# A nanobody interface on a DUF3553 protein

A phenylalanine flanked by two alanines, at the point where a strand turns into a loop, marked the site studied here. The target was a DUF3553 domain-containing protein from Chloroflexota, and the binder was a nanobody. All structures and outcomes below are model predictions, plausible but untested by experiment.

Target sequence: MEAAVTSRLPQPNSTAEPPRPAVRPSEPQFRTGQKVRHAKFGDGVVIESKLTGADEEVAVAFADYGIKKLAASMAKLEVLS

Starting nanobody: QVQLVESGGGLVQAGGSLRLSCAASGLTFSTYYPGWFRQAPGKEREFVAAINRGGIPNYADSVKGRFTISRDNSKNTQYLQMNSLKPEDTAVYYCAAFWFATGKRKSAELYWGQGTQVTVSS

This is the structural model for those sequences.
């Protein structure tokens, strides 16, 4: 379900919630220009991030793996700065 | 010092074409991916296009089939060819570079140009 490593957890928002599930983000956890690390792809820079309903799609530029579109819940991205 | 300088913006009628250029200095062409973003009045800056070192482009859905990103490594310059322009393409267009340090520990940065205005009239 949730694979992204972030410290973003707000309390559950007031829209679209019951029966009481996992917290859905109300804003993207990642922003253009953030430096991130992926265990396989190494260090990268966030190009853009968009909410996709229950998840977030993060496009990241990696030095040796090109541009990857990753599901925030699965990618386990670590924010470096 | 890294510098990105855009040119080629202007006023064009709907259906028309423009080509934006961005000259980079202070960066070696093999150390960055070129990109373009844009910001319309009252909106957040949004991704338009980027191209990796292997020449594989990525485009925002709103511009696919109409815009083409390219680069000329010998001139350290990137381009955005914009065809079939629509009034909703009106924005300030920003050249971007996704830069990666080489060496034992990789690092990454995002550099921006100052922007060039594109206005598409109906």
């Amino acid at each position: 379900m949730e694979a992204a490593v972030t410290s973003r957890l707000p309390q559950p928002n007031s829209t679209a919630e019951p029966p009481r599930p996992a917290v859905r983000p109300s804003e993207p956890q990642f922003r253009t220009g953030q430096k991130v690390r992926h265990a396989k792809f190494g260090d990268g820079v966030v190009i853009e991030s968009k909410l996709t309903g229950a998840d977030e799609e993060v496009a990241v530029a990696f030095a040796d793996y090109g541009i990857k579109k990753l599901a925030a819940s699965m990618a386990k991205l670590e924010v470096l700065s | 010092q890294v510098q990105l300088v855009e040119s080629g913006g202007g006023l064009v009628q709907a259906g028309g074409s423009l080509r934006l250029s961005c000259a980079a200095s202070g960066l070696t062409f093999s150390t960055y991916y070129p990109g373009w973003f844009r910001q319309a009045p009252g909106k957040e800056r949004e991704f338009v296009a980027a191209i990796n070192r292997g020449g594989i482009p990525n485009y925002a859905d709103s511009v696919k089939g109409r815009f083409t990103i390219s680069r000329d490594n010998s001139k350290n310059t990137q381009y955005l060819q914009m065809n079939s322009l629509k009034p909703e393409d009106t924005a300030v267009y920003y050249c971007a570079a996704f830069w990666f340090a080489t060496g034992k520990r990789k690092s990454a940065e995002l550099y921006w140009g100052q922007g060039t205005q594109v206005t598409v009239s109906s």

Residues were numbered sequentially along each chain, without an antibody numbering scheme. Each candidate was made from, and compared with, the best design up to that point, called the template. All replacements were in the binder.

## The strands facing CDR2 and CDR3

The first candidate, A50->I + A108->P, was predicted to enhance affinity and became the template. In CDR2, alanine had only grazed target I67, whereas isoleucine reached both I47 and I67. In CDR3, proline kept the contacts with target G44 and V45 and added K35 and D43. Better nonpolar packing at either position could explain the gain, which came although binder R53 lost its salt bridge to target D64.

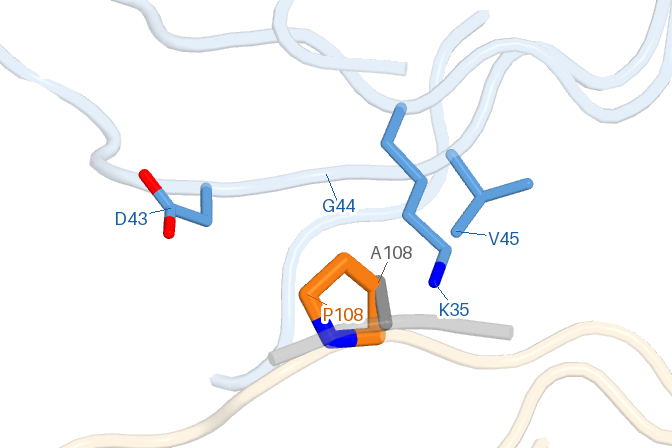
A108->P beside target K35, D43, G44 and V45, with the old side chain gray, the new one orange and target residues blue. In every panel, a dashed line is a polar contact in that particular model; some don't hold up in repeat predictions, and the text doesn't count them.

Introducing R53->G + L110->Y severely impaired predicted binding. R53 in CDR2 had hydrogen-bonded to the backbone of target D64, and L110 in CDR3 had rested on target V45. The candidate could not be placed reliably, so the cost of removing one side chain could not be separated from that of enlarging the other.

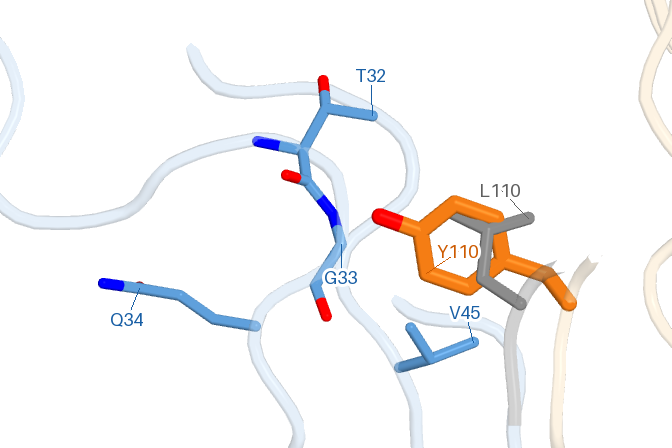
L110->Y beside target T32, G33, Q34 and V45.

The I50->V + N52->L candidate was expected to engage the target less strongly than the template. The shorter valine no longer reached target I47. Leucine, also in CDR2, lay against target A61, G66 and I67 but could not reproduce the asparagine's hydrogen bond to the I67 backbone. Binder Y33 also lost its bonds to the backbone of target F62 and A63, perhaps displaced by the leucine.

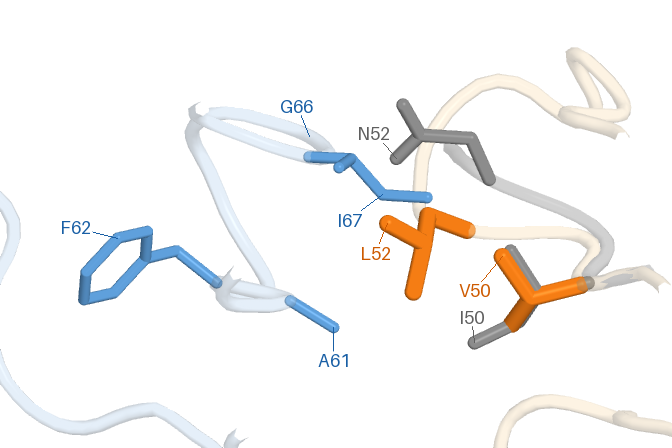
N52->L and I50->V near target A61, F62, G66 and I67, with the old binder laid onto the new pose.

## The A61–A63 segment and the polar rim

Y33->H + F100->W was modelled as strongly affinity-lowering. Tryptophan in CDR3 still covered target A61, F62 and A63, but histidine in CDR1 made no lasting contact where tyrosine had bonded to the backbone. Its shorter reach was a plausible cause, although the bulkier tryptophan could have contributed.

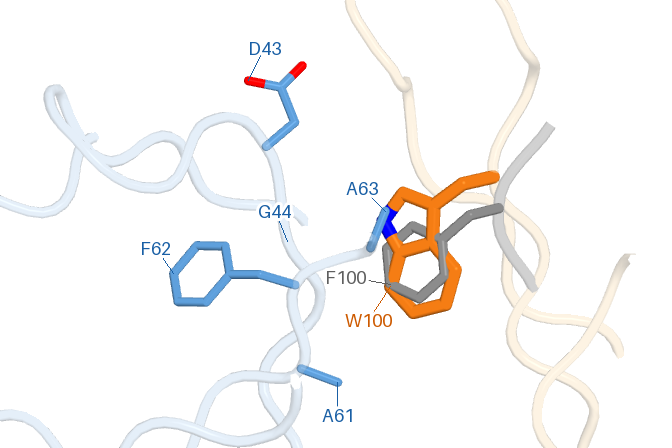
F100->W beside target D43, G44, A61, F62 and A63.

The N58->Y candidate showed better predicted binding and became the template. This CDR2 asparagine had lacked a stable partner in the previous template. Tyrosine lay across target A59, I67 and K69 and hydrogen-bonded to E48. A ring tipped with a hydroxyl apparently suited this boundary between nonpolar and charged surface, outweighing the loss of binder N52's bond to target I67.

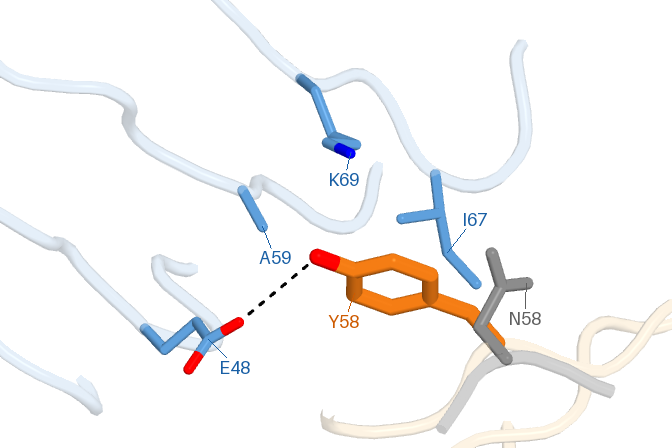
N58->Y beside target E48, A59, I67 and K69.

K106->R was predicted to leave affinity about the same, and the template was retained. Both CDR3 side chains touched target A63 and formed a salt bridge with D64, so either positive group seemed adequate.

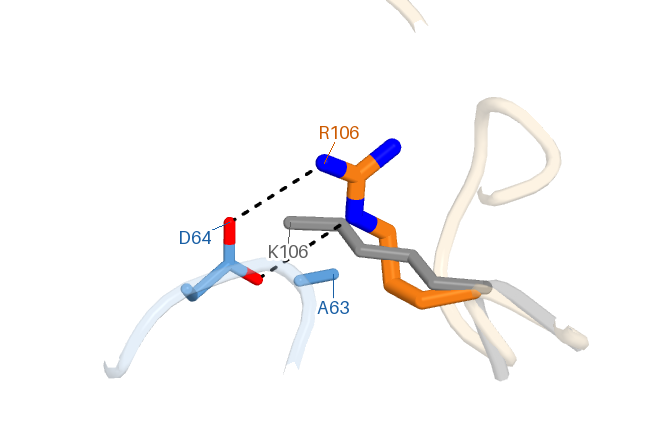
K106->R beside target A63 and D64.

For F100->L + S107->D, the prediction was a large fall in affinity. Leucine kept target A61 and A63 but lost F62, and binder Y33 and F98 lost packing nearby. Aspartate, replacing an unengaged CDR3 serine, only brushed target K35. The smaller side chain at 100 may have loosened the whole aromatic cluster.

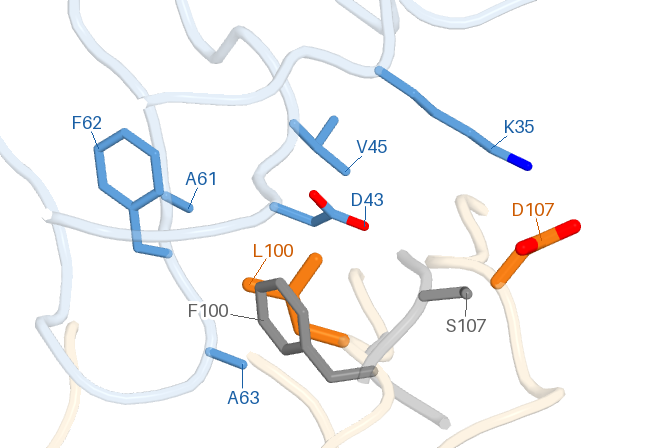
F100->L and S107->D near target K35, D43, V45, A61, F62 and A63.

Once introduced, N52->Y + E109->D greatly weakened modelled binding. The CDR3 aspartate preserved glutamate's salt bridge to target K35. The new tyrosine, replacing a marginal contact, covered target A61, F62, G66 and I67 and bonded to the F62 backbone, while binder Y33 lost its hold on A61 and F62. The two tyrosines appeared to compete for one site.

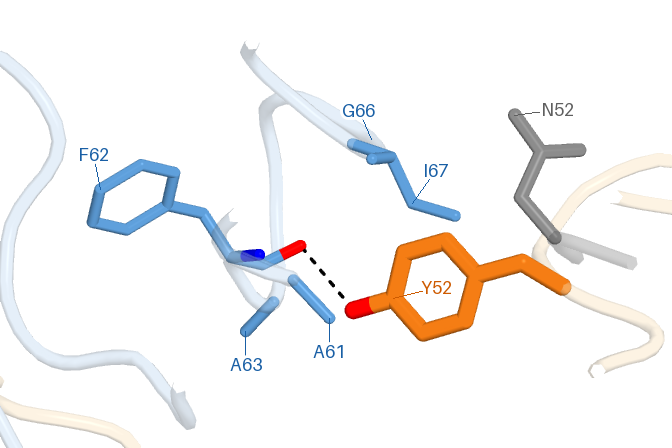
N52->Y beside target A61, F62, A63, G66 and I67.

## The central surface and the K35 edge

The I50->W + F100->M candidate was predicted to bind far less strongly than the template. No dependable arrangement of the complex emerged. Tryptophan may have been too large for the space by target I47 and I67, and methionine lacked the ring that had covered A61–A63.

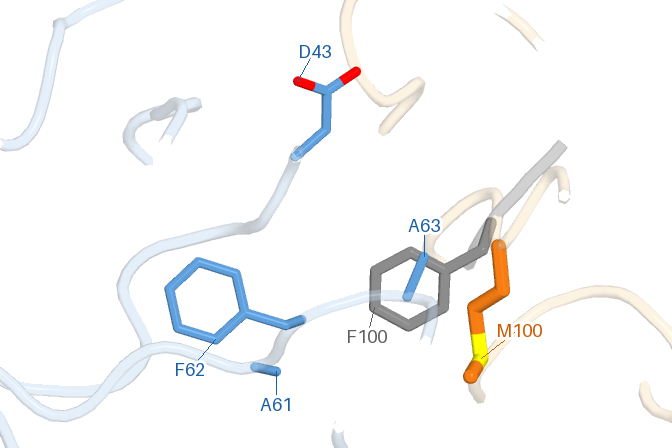
F100->M beside target D43, A61, F62 and A63.

Y33->G was computed to be strongly affinity-lowering. Glycine gave up the packing against target A61, F62 and G66 and the hydrogen bonds to the F62 and A63 backbone. Binder I50 and F98 also lost contacts. This single replacement suggested that the tyrosine both gripped the target and supported its neighbours.

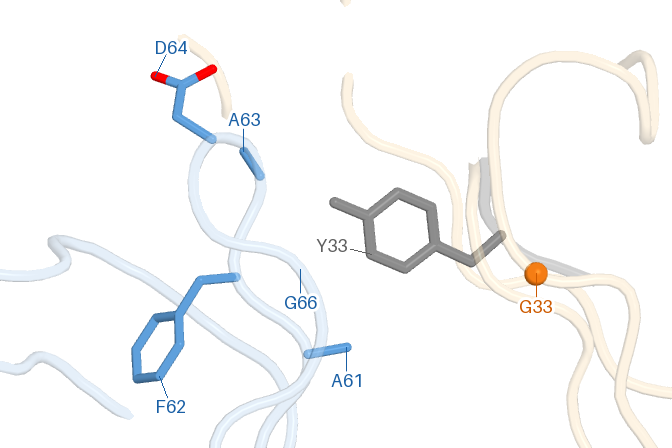
Y33->G beside target A61, F62, A63, D64 and G66.

The S107->D + P108->A candidate showed essentially unchanged predicted binding and was not carried forward. Aspartate found no lasting partner, while alanine traded proline's contacts with target D43, G44 and V45 for a backbone hydrogen bond to K35. Tolerance of aspartate here pointed to F100->L as the likelier cause of the earlier loss.

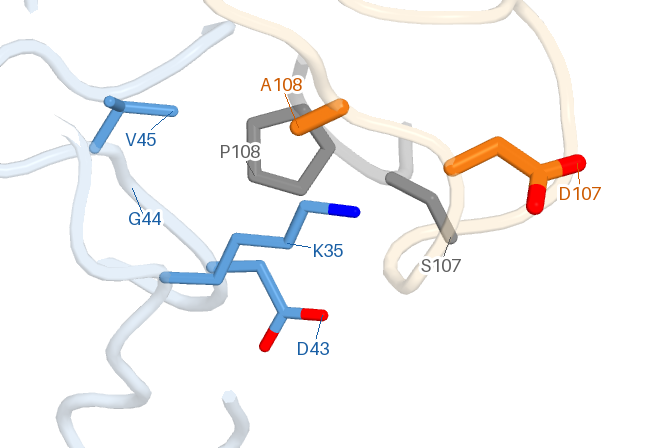
P108->A and S107->D near target K35, D43, G44 and V45.

Relative to the template, Y33->M + R105->N was predicted to reduce affinity sharply. Methionine retained only target A61 and had no hydroxyl to offer the backbone, and binder F100 slipped off target A61 and F62. Asparagine removed a CDR3 positive charge from the vicinity of target R37, but any relief of repulsion was apparently insufficient.

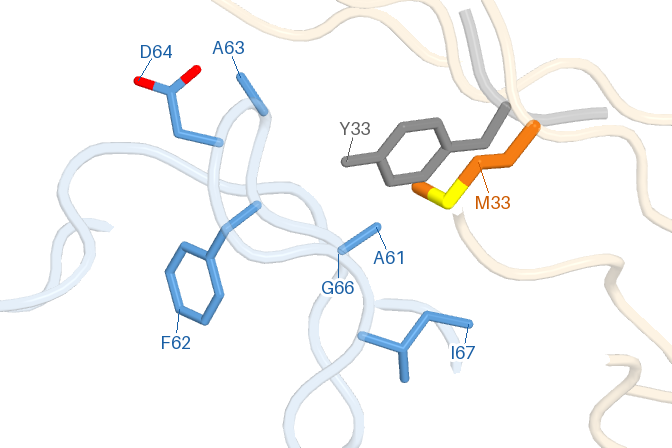
Y33->M beside target A61, F62, A63, D64, G66 and I67.

The prediction for T102->P + S107->L was enhanced affinity, and this candidate became the template. Leucine settled against target K35, whose long hydrocarbon stem can accept nonpolar packing. Neither threonine nor proline at 102 made lasting target contact, though proline may have stiffened CDR3. Their separate contributions remained unknown.

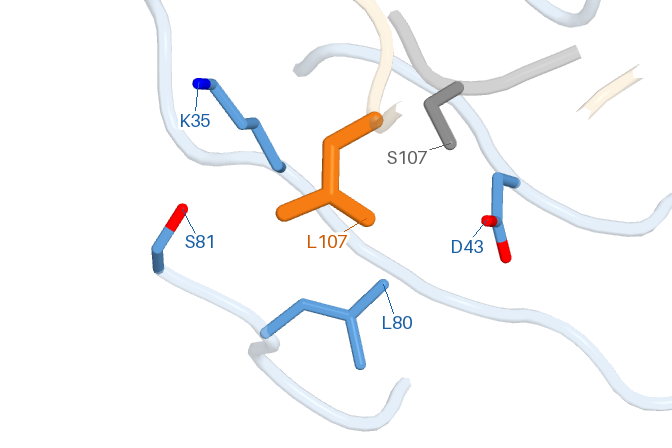
S107->L beside target K35, D43, L80 and S81.

## The nonpolar patch around target I47 and A61

Introducing I50->R + F100->G drastically impaired predicted binding, and the complex could not be modelled with confidence. Arginine would have brought a charge between target I47 and I67, while glycine removed the ring over A61–A63. Either could have been disruptive.

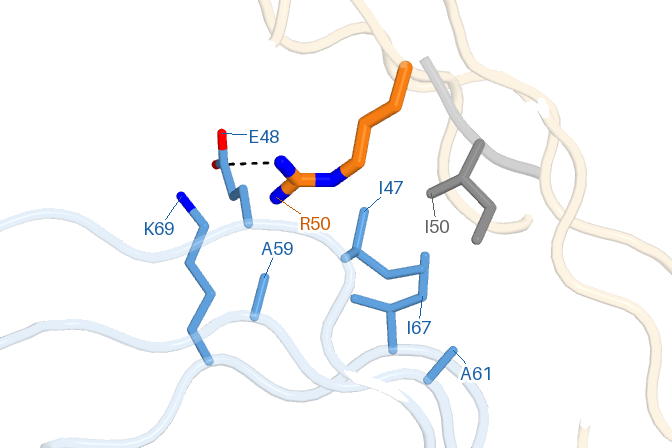
I50->R beside target I47, E48, A59, A61, I67 and K69.

The F100->W + L110->S candidate was expected to engage the target far more weakly than the template. Tryptophan retained target A61–A63 and added a hydrogen bond to the D43 backbone, while serine kept only a faint touch on V45, one of the residues leucine had skimmed. Binder L107 and E109 both lost target K35, and F98 lost A61, suggesting that CDR3 had shifted.

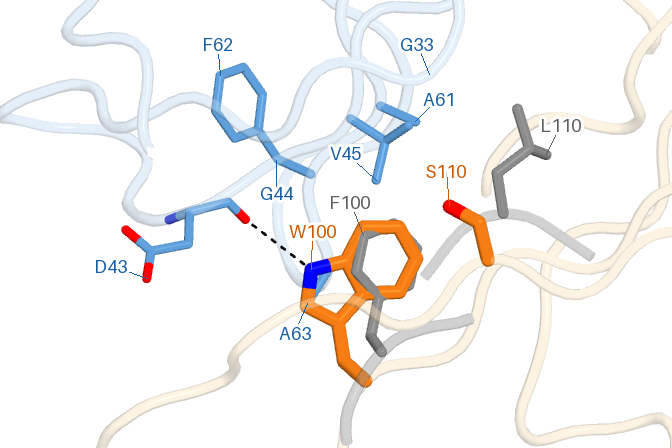
F100->W and L110->S near target G33, D43, G44, V45, A61, F62 and A63.

Y33->N was modelled as affinity-lowering. Asparagine can form hydrogen bonds, but it seemed too short to reach the backbone of target F62 and A63, and it only grazed A61. The contacts did not explain why it cost less than glycine had.

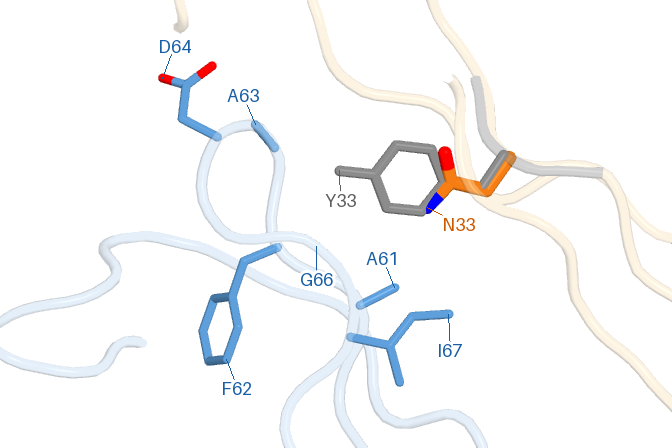
Y33->N beside target A61, F62, A63, D64, G66 and I67.

The F98->L + F100->M candidate showed much poorer predicted binding. Leucine in CDR3 kept target V45 and A61 but lost I47, and methionine lost A61. Binder Y33 also released target F62. Nonpolar character alone seemed unable to substitute for the pair of flat rings.

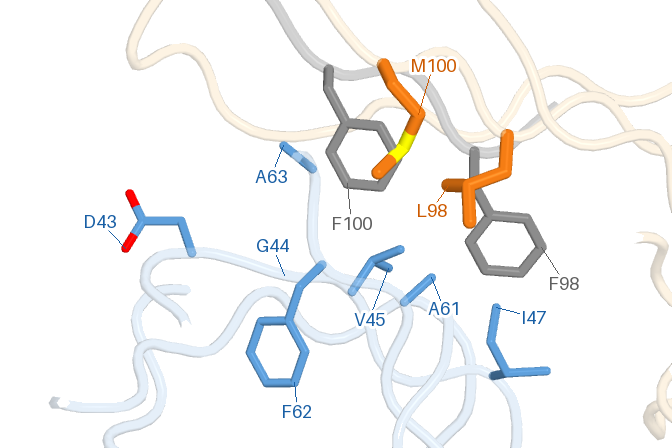
F100->M and F98->L near target D43, G44, V45, I47, A61, F62 and A63.

## What the target wants from a binder

The best design carried A50->I + N58->Y + T102->P + S107->L + A108->P. It was predicted to bind far better than the starting nanobody, and its interface was modelled with confidence.

Final nanobody: QVQLVESGGGLVQAGGSLRLSCAASGLTFSTYYPGWFRQAPGKEREFVAIINRGGIPYYADSVKGRFTISRDNSKNTQYLQMNSLKPEDTAVYYCAAFWFAPGKRKLPELYWGQGTQVTVSS

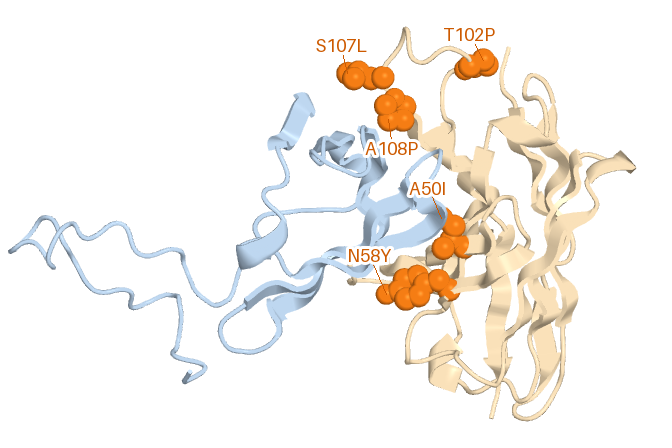
The final complex, with the target pale blue, the binder pale orange and side chains differing from the start as orange spheres.

The predictions favored an aromatic centre. Binder Y33 supplied a ring and a hydroxyl that reached the backbone of target F62 and A63, while F98 and F100 covered target V45, I47 and A61–A63. Beside them, a medium-sized nonpolar residue, binder I50, spanned target I47 and I67, and binder Y58 combined packing with a bond to target E48. At the rim, the models favored keeping complementary charges opposite target D64 and K35, with lysine and arginine interchangeable at binder 106. Leucine at 107 and proline at 102 helped as a pair, whereas proline at 108 appeared less critical.

The predictions argued most directly against replacing Y33. They also disfavored bulky residues at 52, departures from isoleucine at 50 or phenylalanine at 98 and 100, and the replacements tried at 53 and 110, although each of these was only tested alongside another change.